Target, Cyclic-phosphate processing Receiver domain-containing protein from unclassified Caudoviricetes: MALSDYVLFLDDEREPAESLEHAEVARNYWEFVEIIEELGIPRHVAFDHDIGDDYYNGKKCAEYLAERFYDQPWDAKHFTYSIHSQNPVGAENIRAFLENMKRHFANE

Starting antibody Fv, with heavy (H:) and light (L:) chains each numbered sequentially: VH: EVQLLESGGGLVQPGGSLRLSCAASGFRFGYFAMSWVRQAPGKGLEWVSAISEIGGNTYYADSVKGRFTISRDNSKNTLYLQMNSLRAEDTAVYYCAKVSVRYAGLQFWGQGTLVTVSS VL: DIVMTQSPDSLAVSLGERATINCKSSQSLFNSKRKKDALAWYQQKPGQPPKLLIYWASNRLSGVPDRFSGSGSGTDFTLTISSLQAEDVAVYYCQQGLTDRLTFGQGTKVEIK

The predicted pose of the binder on its target:
């Protein structure tokens, strides 16, 4: 399935840079889920980790996204992401998780 | 497309009980909080109850607290409202609504089901 | 609970004229994370469920005509219909979305004069 032609920016406080000024913005996990459920999987996600809830954080958003990729044959090879978190452990956890997911779909 | 279909309304005597259902389709039900809103004939909207995505948190208007119980079965895509100790002032059309965090409001509404509490 | 109070209760406006509906909350609806007020406006036509028109005080939902606008902040909010049309005859409700207890105003009936 083709990805939707939009960018999703996840951050509880910051605005996206000018290069992403037309991105959809999610301020928490529930908005992240709501946007993807309504618009489909975006071609790019810009992640933050710390988004105002200790459990429902940026890693949980990445986990939800992976569930969507596993549920249906979405075109994961054209999916890209970036991480702008100031939490280096959180950023690495998101990166490692998503790289492992992308390796899984590259072998499919 | 999102669809919400309420059922279970009808005529009931004061002190009686009734269980409303709301069948949801067109979205992943278990990812969204849900709400009940009622409207007495000729009157305004009154928020009744809300429930979180997995059912861990429930909220009630003071007018129904202790008498009404909101619940959900995510495996059946169904929202429920158990109404006990019904009173004449509970007479209303009861709407099921999908909560939107993005809009901080109730994005999609059902057509409602009428509950009449009368002797 | 946050009490929502609308004025007027009823309003008669000539076709093509401006309709103005006020909503006041018992406490500020400002959300510091969003830097916006959690105030929604709904339209309810006879025999129909309510329809969301405005969210975060001033944002129109897709498909809502641009004659509808929301304004205000803090505790004082306004819905304006810049040029009333026949199909705008309805009851309008404000609603606070700041808390999980989504309370409504009492409604304002808009009629054609």
């Amino acid at each position: 399935m083709a990805l939707s032609d939009y960018v999703l920016f996840l951050d509880d406080e910051r605005e996206p840079a000018e290069s992403l000024e037309h991105a959809e913005v999610a301020r928490n996990y529930w908005e992240f889920v709501e946007i993807i459920e309504e618009l489909g999987i975006p071609r790019h996600v810009a992640f933050d980790h710390d988004i105002g809830d200790d459990y429902y954080n940026g890693k949980k958003c990445a986990e939800y996204l992976a569930e969507r990729f596993y549920d249906q044959p979405w075109d994961a090879k054209h999916f890209t992401y970036s991480i702008h978190s100031q939490n280096p452990v959180g950023a690495e956890n998101i990166r490692a998780f998503l790289e492992n997911m992308k390796r899984h779909f590259a072998n499919e | 497309e999102v669809q919400l279909l309420e059922s279970g309304g009808g005529l009931v005597q004061p002190g009686g009980s009734l269980r409303l259902s709301c069948a949801a389709s067109g979205f992943r039900f278990g990812y969204f909080a849900m709400s009940w809103v009622r409207q007495a004939p000729g009157k305004g909207l009154e928020w009744v109850s809300a429930i979180s995505e997995i059912g861990g948190n429930t909220y009630y208007a003071d007018s129904v607290k202790g008498r009404f119980t909101i619940s959900r079965d995510n495996s059946k895509n169904t929202l429920y409202l158990q109404m006990n100790s019904l009173r004449a002032e509970d007479t209303a059309v009861y709407y099921c609504a999908k909560v939107s965090v993005r809009y901080a409001g109730l994005q999609f509404w059902g057509q409602g089901t009428l509950v009449t509490v009368s002797s | 609970d946050i009490v929502m109070t609308q004025s007027p209760d009823s309003l008669a406006v000539s076709l093509g004229e401006r309709a103005t509906i006020n909503c006041k909350s018992s406490q500020s609806l400002f959300n510091s994370k969003r830097k916006k007020d959690a105030l929604a406006w709904y339209q309810q036509k006879p025999g129909q469920p309510p329809k969301l028109l405005i969210y975060w005080a001033s944002n129109r939902l897709s498909g809502v005509p641009d004659r509808f606008s929301g304004s205000g902040s803090g505790t004082d909010f306004t819905l304006t219909i810049s040029s009333l049309q026949a199909e705008d005859v309805a009851v309008y409700y404000c609603q606070q979305g700041l808390t999980d207890r989504l309370t409504f105003g009492q409604g304002t009936k808009v009629e054609i004069k």

All structures and binding effects here were computed and would need confirming by experiment.

## Mutant 1: H:Y31K/H:F32Y

In CDR-H1, H:Y31 lay against target V33 and Y64 and hydrogen-bonded to E67, while H:F32 rested on target E34 and E37. H:Y31K/H:F32Y made predicted binding much weaker, and the starting design remained the baseline. The mutant could not be placed reliably on the target. Lysine may have been a poor partner for the nonpolar target V33, but the two mutations were not separated.

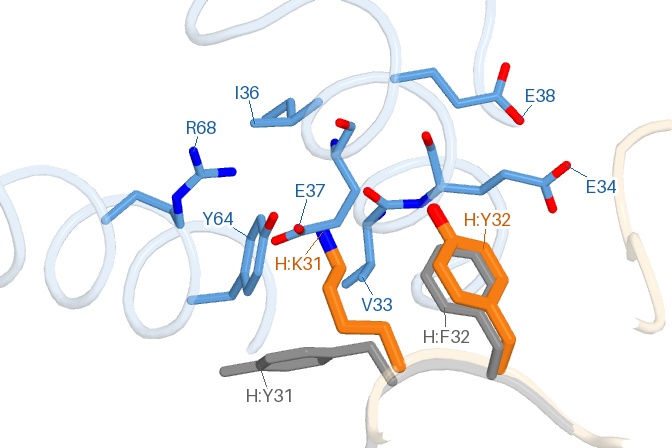
H:Y31K/H:F32Y laid onto the baseline pose near target V33, E34, E37 and Y64, with old side chains gray, new ones orange and target residues blue. Throughout, dashed lines are the polar contacts of just the one model drawn; the text goes by what most predictions agree on, which may be fewer bonds.

## Mutant 2: H:Y31S/H:F32W

This mutant replaced the same aromatic pair, which covered target V33, Y64, E34 and E37. It was predicted to roughly match the baseline and was not kept. H:S31 made no lasting contact, but H:W32 spread across target W30, V33, E34 and E37 and hydrogen-bonded to E37. H:K98 and H:Y103 gained polar contacts, while H:R28 lost its salt bridges. The larger ring plausibly covered surface that serine had vacated, with gains and losses cancelling.

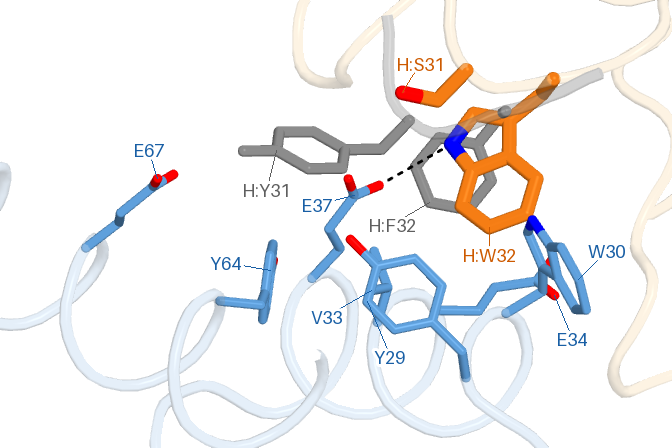
H:Y31S/H:F32W beside target W30, V33, E34 and E37.

## Mutant 3: H:R102Y

H:R102, in CDR-H3, formed salt bridges with target E24 and E38, lay along E34 and I35, and hydrogen-bonded to E34 through its backbone. For predicted binding, H:R102Y was very harmful, and it was dropped. No dependable pose emerged. Tyrosine presumably could not replace a long, charged side chain linking the target's glutamates.

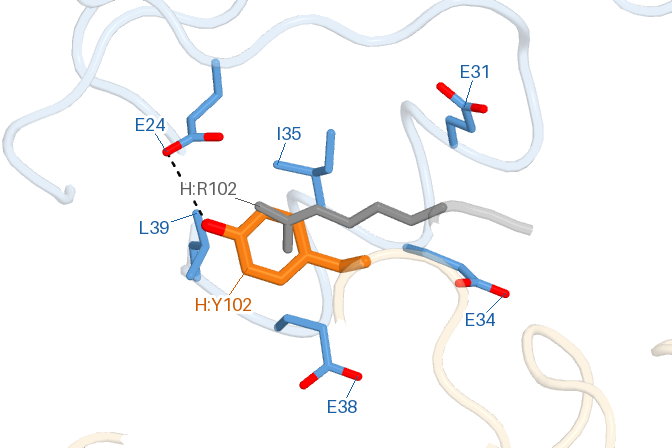
H:R102Y among target E24, E34, I35 and E38.

## Mutant 4: H:Y31V/H:F32Y

H:Y31 still touched target V33, Y64 and E67, and H:F32 touched target E34 and E37. With H:Y31V/H:F32Y introduced, predicted affinity rose, and this became the baseline. H:V31 sat against target V33 and E37, and H:Y32 against E34. Mutant 1 also carried H:Y32, so valine was clearly preferred to lysine at H:31, probably because a compact nonpolar group suited target V33. Whether H:F32Y itself helped was unresolved.

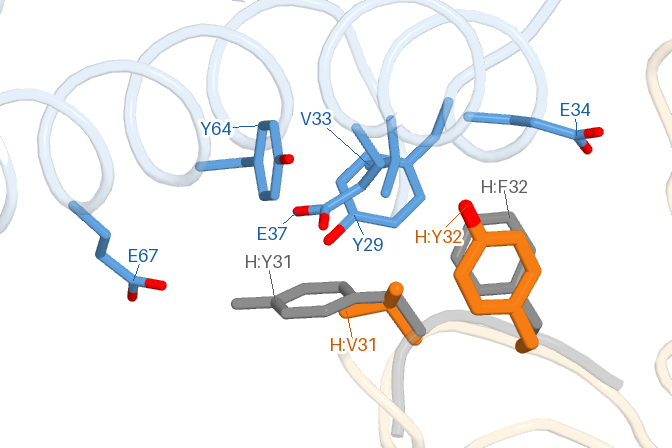
H:Y31V/H:F32Y beside target V33, E34, E37 and Y64.

## Mutant 5: H:R102K

H:R102K kept the positive charge on the residue that bridged target E24 and E38. It hurt predicted binding severely, and the baseline stood. The model found no trustworthy placement for the mutant. Together with the tyrosine result, this suggested that charge alone was insufficient: the site probably needed arginine's reach and its broad guanidinium group, which can donate hydrogen bonds in several directions.

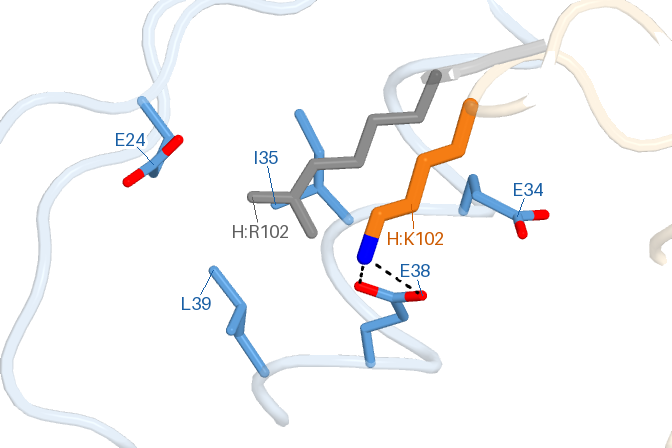
H:R102K among target E24, E34, I35 and E38.

## Mutant 6: H:E53Q/L:K35R

H:E53, in CDR-H2, hydrogen-bonded to target W30, while L:K35, in CDR-L1, had no persistent partner. The pair was a predicted improvement on the baseline and was carried forward. H:Q53 rested against target W30, and L:R35 reached target E15, making a salt bridge. Removing a negative charge near an acidic surface and adding an ion pair could each have helped, but neither was tested alone.

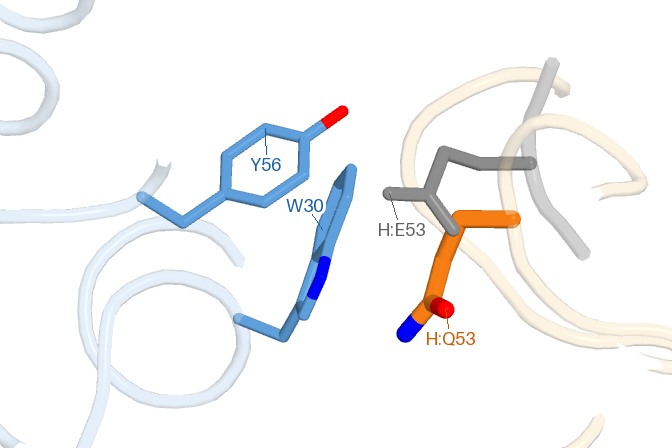
H:E53Q near target W30 and Y56.

## Mutant 7: H:G30S

H:G30, in CDR-H1, only grazed target W30. H:G30S made no real difference to predicted binding and was left out. Serine was just as peripheral, which likely explained the result. Elsewhere, H:V31 gained contact with target E34, H:R28 left target R68, and L:R35 lost its salt bridge to target E15, so that bridge did not appear essential.

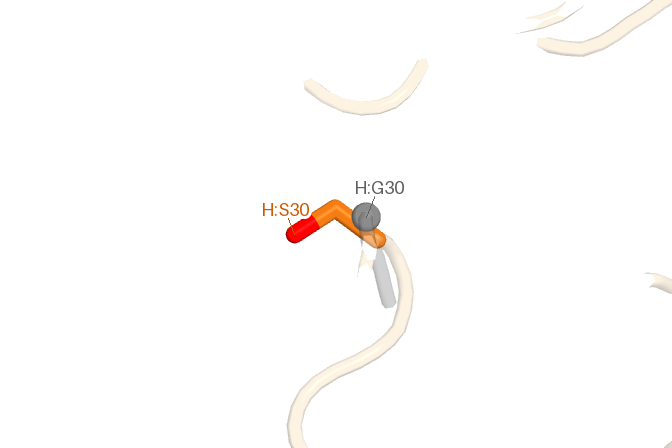
H:G30S, with no target residue close enough to be drawn.

## Mutant 8: H:R28N/H:Y32V

H:R28, in CDR-H1, formed salt bridges with target E37 and D71 and lay against R68 despite their like charges. H:Y32 rested on target E34. The baseline was predicted to be by far the better binder, and it stayed. H:N28 contacted only target E37, H:V32 made no stable contact, and the L:R35 salt bridge disappeared. Both replacements were probably too short to preserve this edge of the interface, though their shares of the loss were unknown.

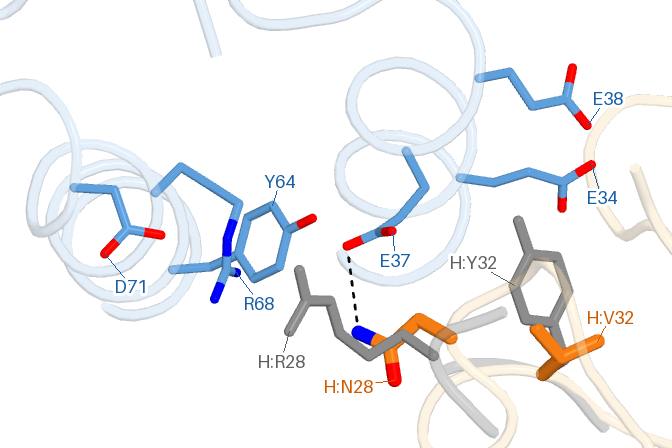
H:R28N/H:Y32V near target E34, E37, R68 and D71.

## Mutant 9: L:K33Q

L:K33, in CDR-L1, paired with target D12 and E13 and made a backbone hydrogen bond to R27. For predicted binding, L:K33Q was inconsequential, and lysine was retained. Glutamine held no partner, the pose moved, and H:R28 and H:V101 lost some contacts. These losses did not explain the unchanged outcome, although exposed salt bridges often contribute little because water competes for the charges.

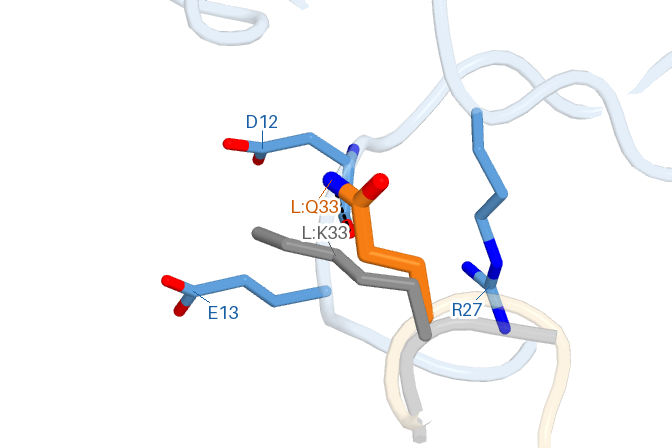
L:K33Q near target D12, E13 and R27.

## Mutant 10: H:V101M/H:R102N

H:V101, in CDR-H3, nestled against target W30, E31 and E34 and made a backbone hydrogen bond to E34. H:R102 bridged target E24 and E38. With both replaced, predicted affinity fell sharply, and the mutant was discarded. The Fv adopted a different pose, with H:M101 on target L3, S4 and L39, and H:N102 only brushing target E37 and E38. Losing the arginine could have been enough, given mutants 3 and 5, so methionine could not be judged.

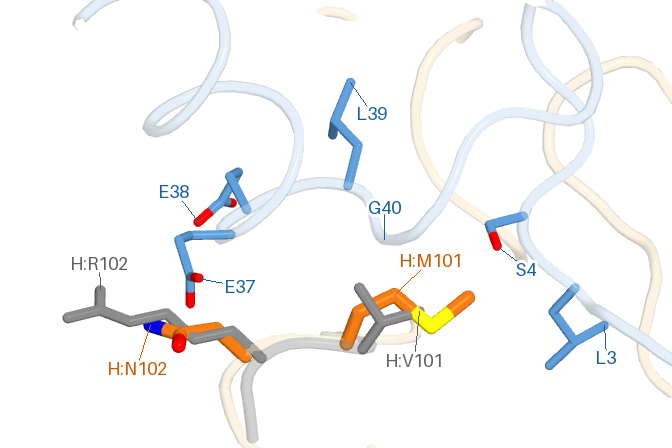
H:V101M/H:R102N near target L3, S4, E38 and L39, with the old binder laid onto the new pose.

## Mutant 11: H:R28K/H:G30L

H:R28 paired with target E37 and D71, and H:G30 sat at the fringe of target W30. These mutations badly hurt predicted binding and were not adopted. The Fv shifted: H:K28 paired with target E24, H:L30 skimmed target H22, and H:V101 and H:R102 lost contacts with target E34. Either lysine's shorter reach or leucine's bulk, where serine had been tolerated, might have displaced it.

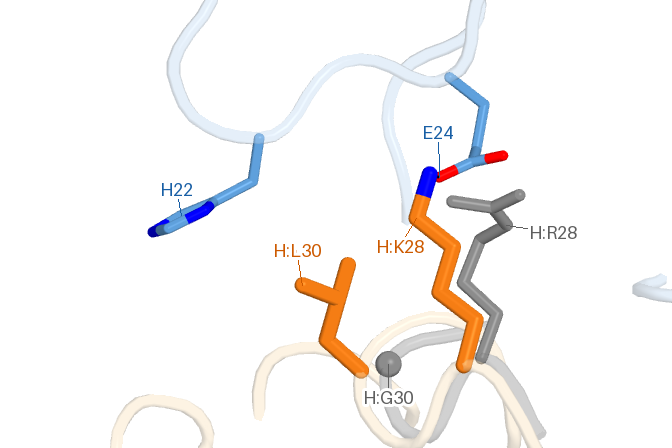
H:R28K/H:G30L near target H22 and E24, with the old binder laid onto the new pose.

## Mutant 12: H:R28H/H:V101N

This mutant changed both H:R28, the partner of target E37 and D71, and H:V101, which lay on target W30, E31 and E34. It was a large predicted regression from the baseline, which was retained. Its pose was too uncertain to interpret. Histidine is short and mostly neutral, and asparagine is polar where valine had met an aromatic ring, so either could have been responsible.

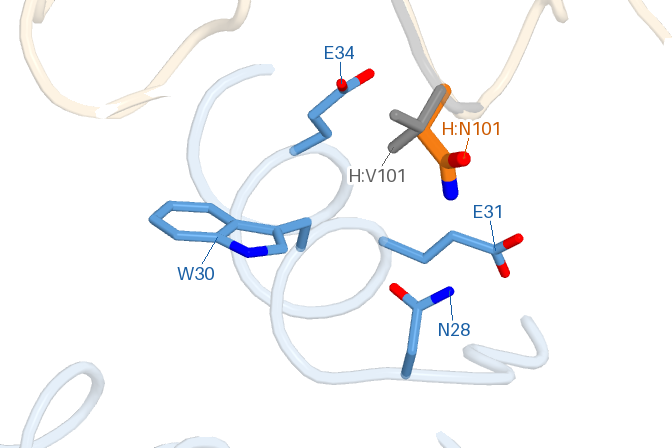
H:V101N laid onto the baseline pose near target W30, E31 and E34.

## Mutant 13: H:S100N/H:V101A

H:S100, in CDR-H3, hydrogen-bonded to target E34, next to the contacts of H:V101 with target W30, E31 and E34. H:S100N/H:V101A made predicted binding far weaker and was set aside. In a shifted pose, H:N100 bonded to target E38 instead, and H:A101 kept only the backbone bond to E34. H:R28 also lost target R68 and D71. The loop probably depended on a close fit that one or both mutations disturbed.

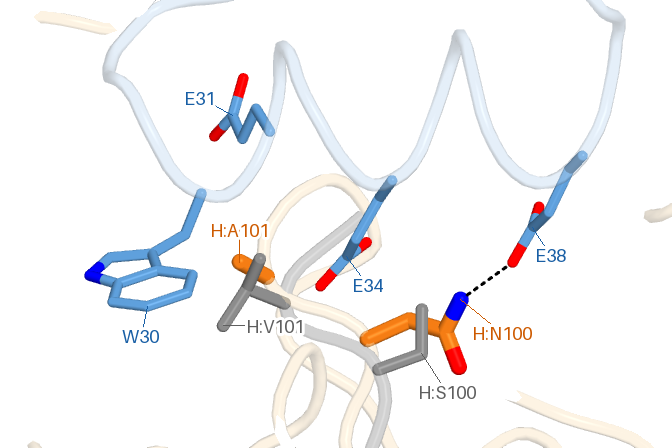
H:S100N/H:V101A near target W30, E31, E34 and E38.

## Mutant 14: H:I54E/L:R34H

H:I54, in CDR-H2, made only glancing contact with target W30 and Y56. L:R34, in CDR-L1, formed a salt bridge with target E31. The mutant was predicted to outperform the baseline and replaced it. H:E54 lay against target W30 and hydrogen-bonded to Y56, while L:H34 touched target R27 and E31 and hydrogen-bonded to E31. The new bond to Y56 may have helped, as may removing a positive charge near target R27, but their effects were not separated.

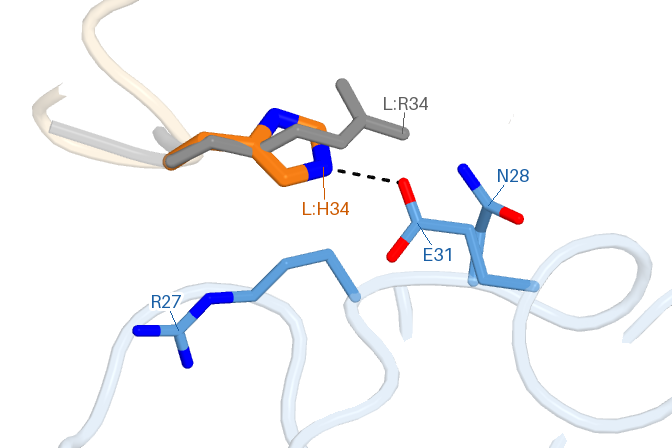
L:R34H near target R27, N28 and E31.

## Mutant 15: H:Y103R

H:Y103, in CDR-H3, scarcely reached target E34. For predicted binding, H:Y103R was beneficial, and it was kept. H:R103 formed salt bridges with target E34 and E38, and H:R102 regained a salt bridge to E38 that had lapsed, while H:Y32 and H:K98 lost their bonds to that residue. This single mutation probably helped by turning an underused position into a charged partner for the acidic helix.

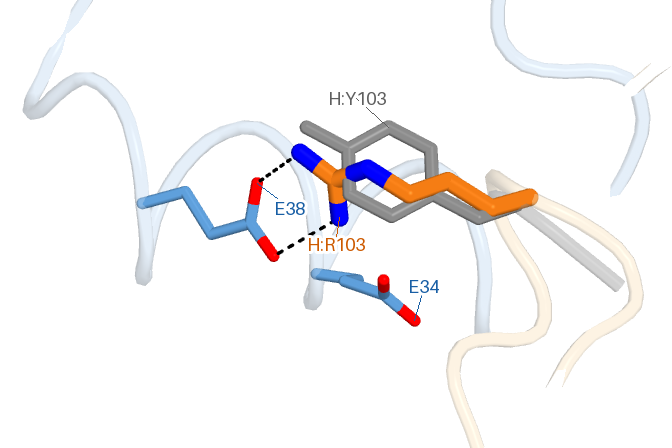
H:Y103R beside target E34 and E38.

## The final design and what the target wanted

The best design combined H:Y31V/H:F32Y/H:E53Q/H:I54E/H:Y103R with L:R34H/L:K35R. It was predicted to bind far better than the start, with a confidently modelled interface.

Final sequence: VH: EVQLLESGGGLVQPGGSLRLSCAASGFRFGVYAMSWVRQAPGKGLEWVSAISQEGGNTYYADSVKGRFTISRDNSKNTLYLQMNSLRAEDTAVYYCAKVSVRRAGLQFWGQGTLVTVSS VL: DIVMTQSPDSLAVSLGERATINCKSSQSLFNSKHRKDALAWYQQKPGQPPKLLIYWASNRLSGVPDRFSGSGSGTDFTLTISSLQAEDVAVYYCQQGLTDRLTFGQGTKVEIK

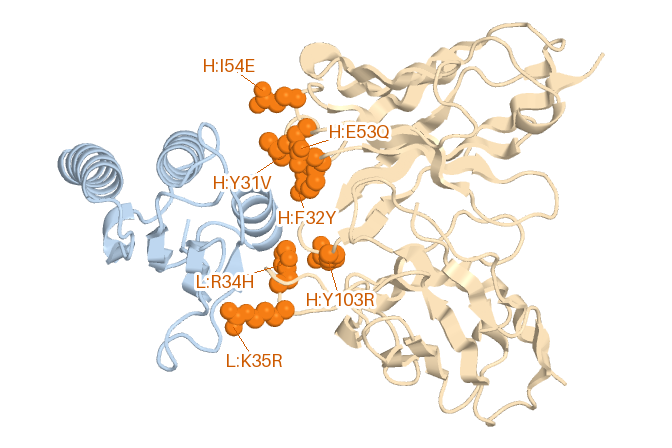
The final complex, with the target pale blue, the binder pale orange and side chains that differ from the start as orange spheres.

The predictions favored arginines facing the target's acidic helix: H:R102 between target E24 and E38, and H:R103 on target E34 and E38. These positions had the clearest support, from single mutations. They also favored keeping H:R28 by target E37 and D71, and the compact H:S100 and H:V101 by target E34 and W30, although those were only changed in pairs.

Around target W30 and V33, the preferred designs had a small nonpolar residue at H:31, an aromatic at H:32, a neutral amide at H:53 and a hydrogen-bond acceptor at H:54 for target Y56. On the light chain they carried histidine at L:34, by target R27 and E31, and arginine at L:35, by target E15. L:33 tolerated glutamine, and H:30 tolerated serine.

The predictions argued most strongly against replacing H:R102, even with lysine, and against lysine at H:31. Positive charge appeared useful only where the side chain had the reach and shape to meet the target's carboxylates.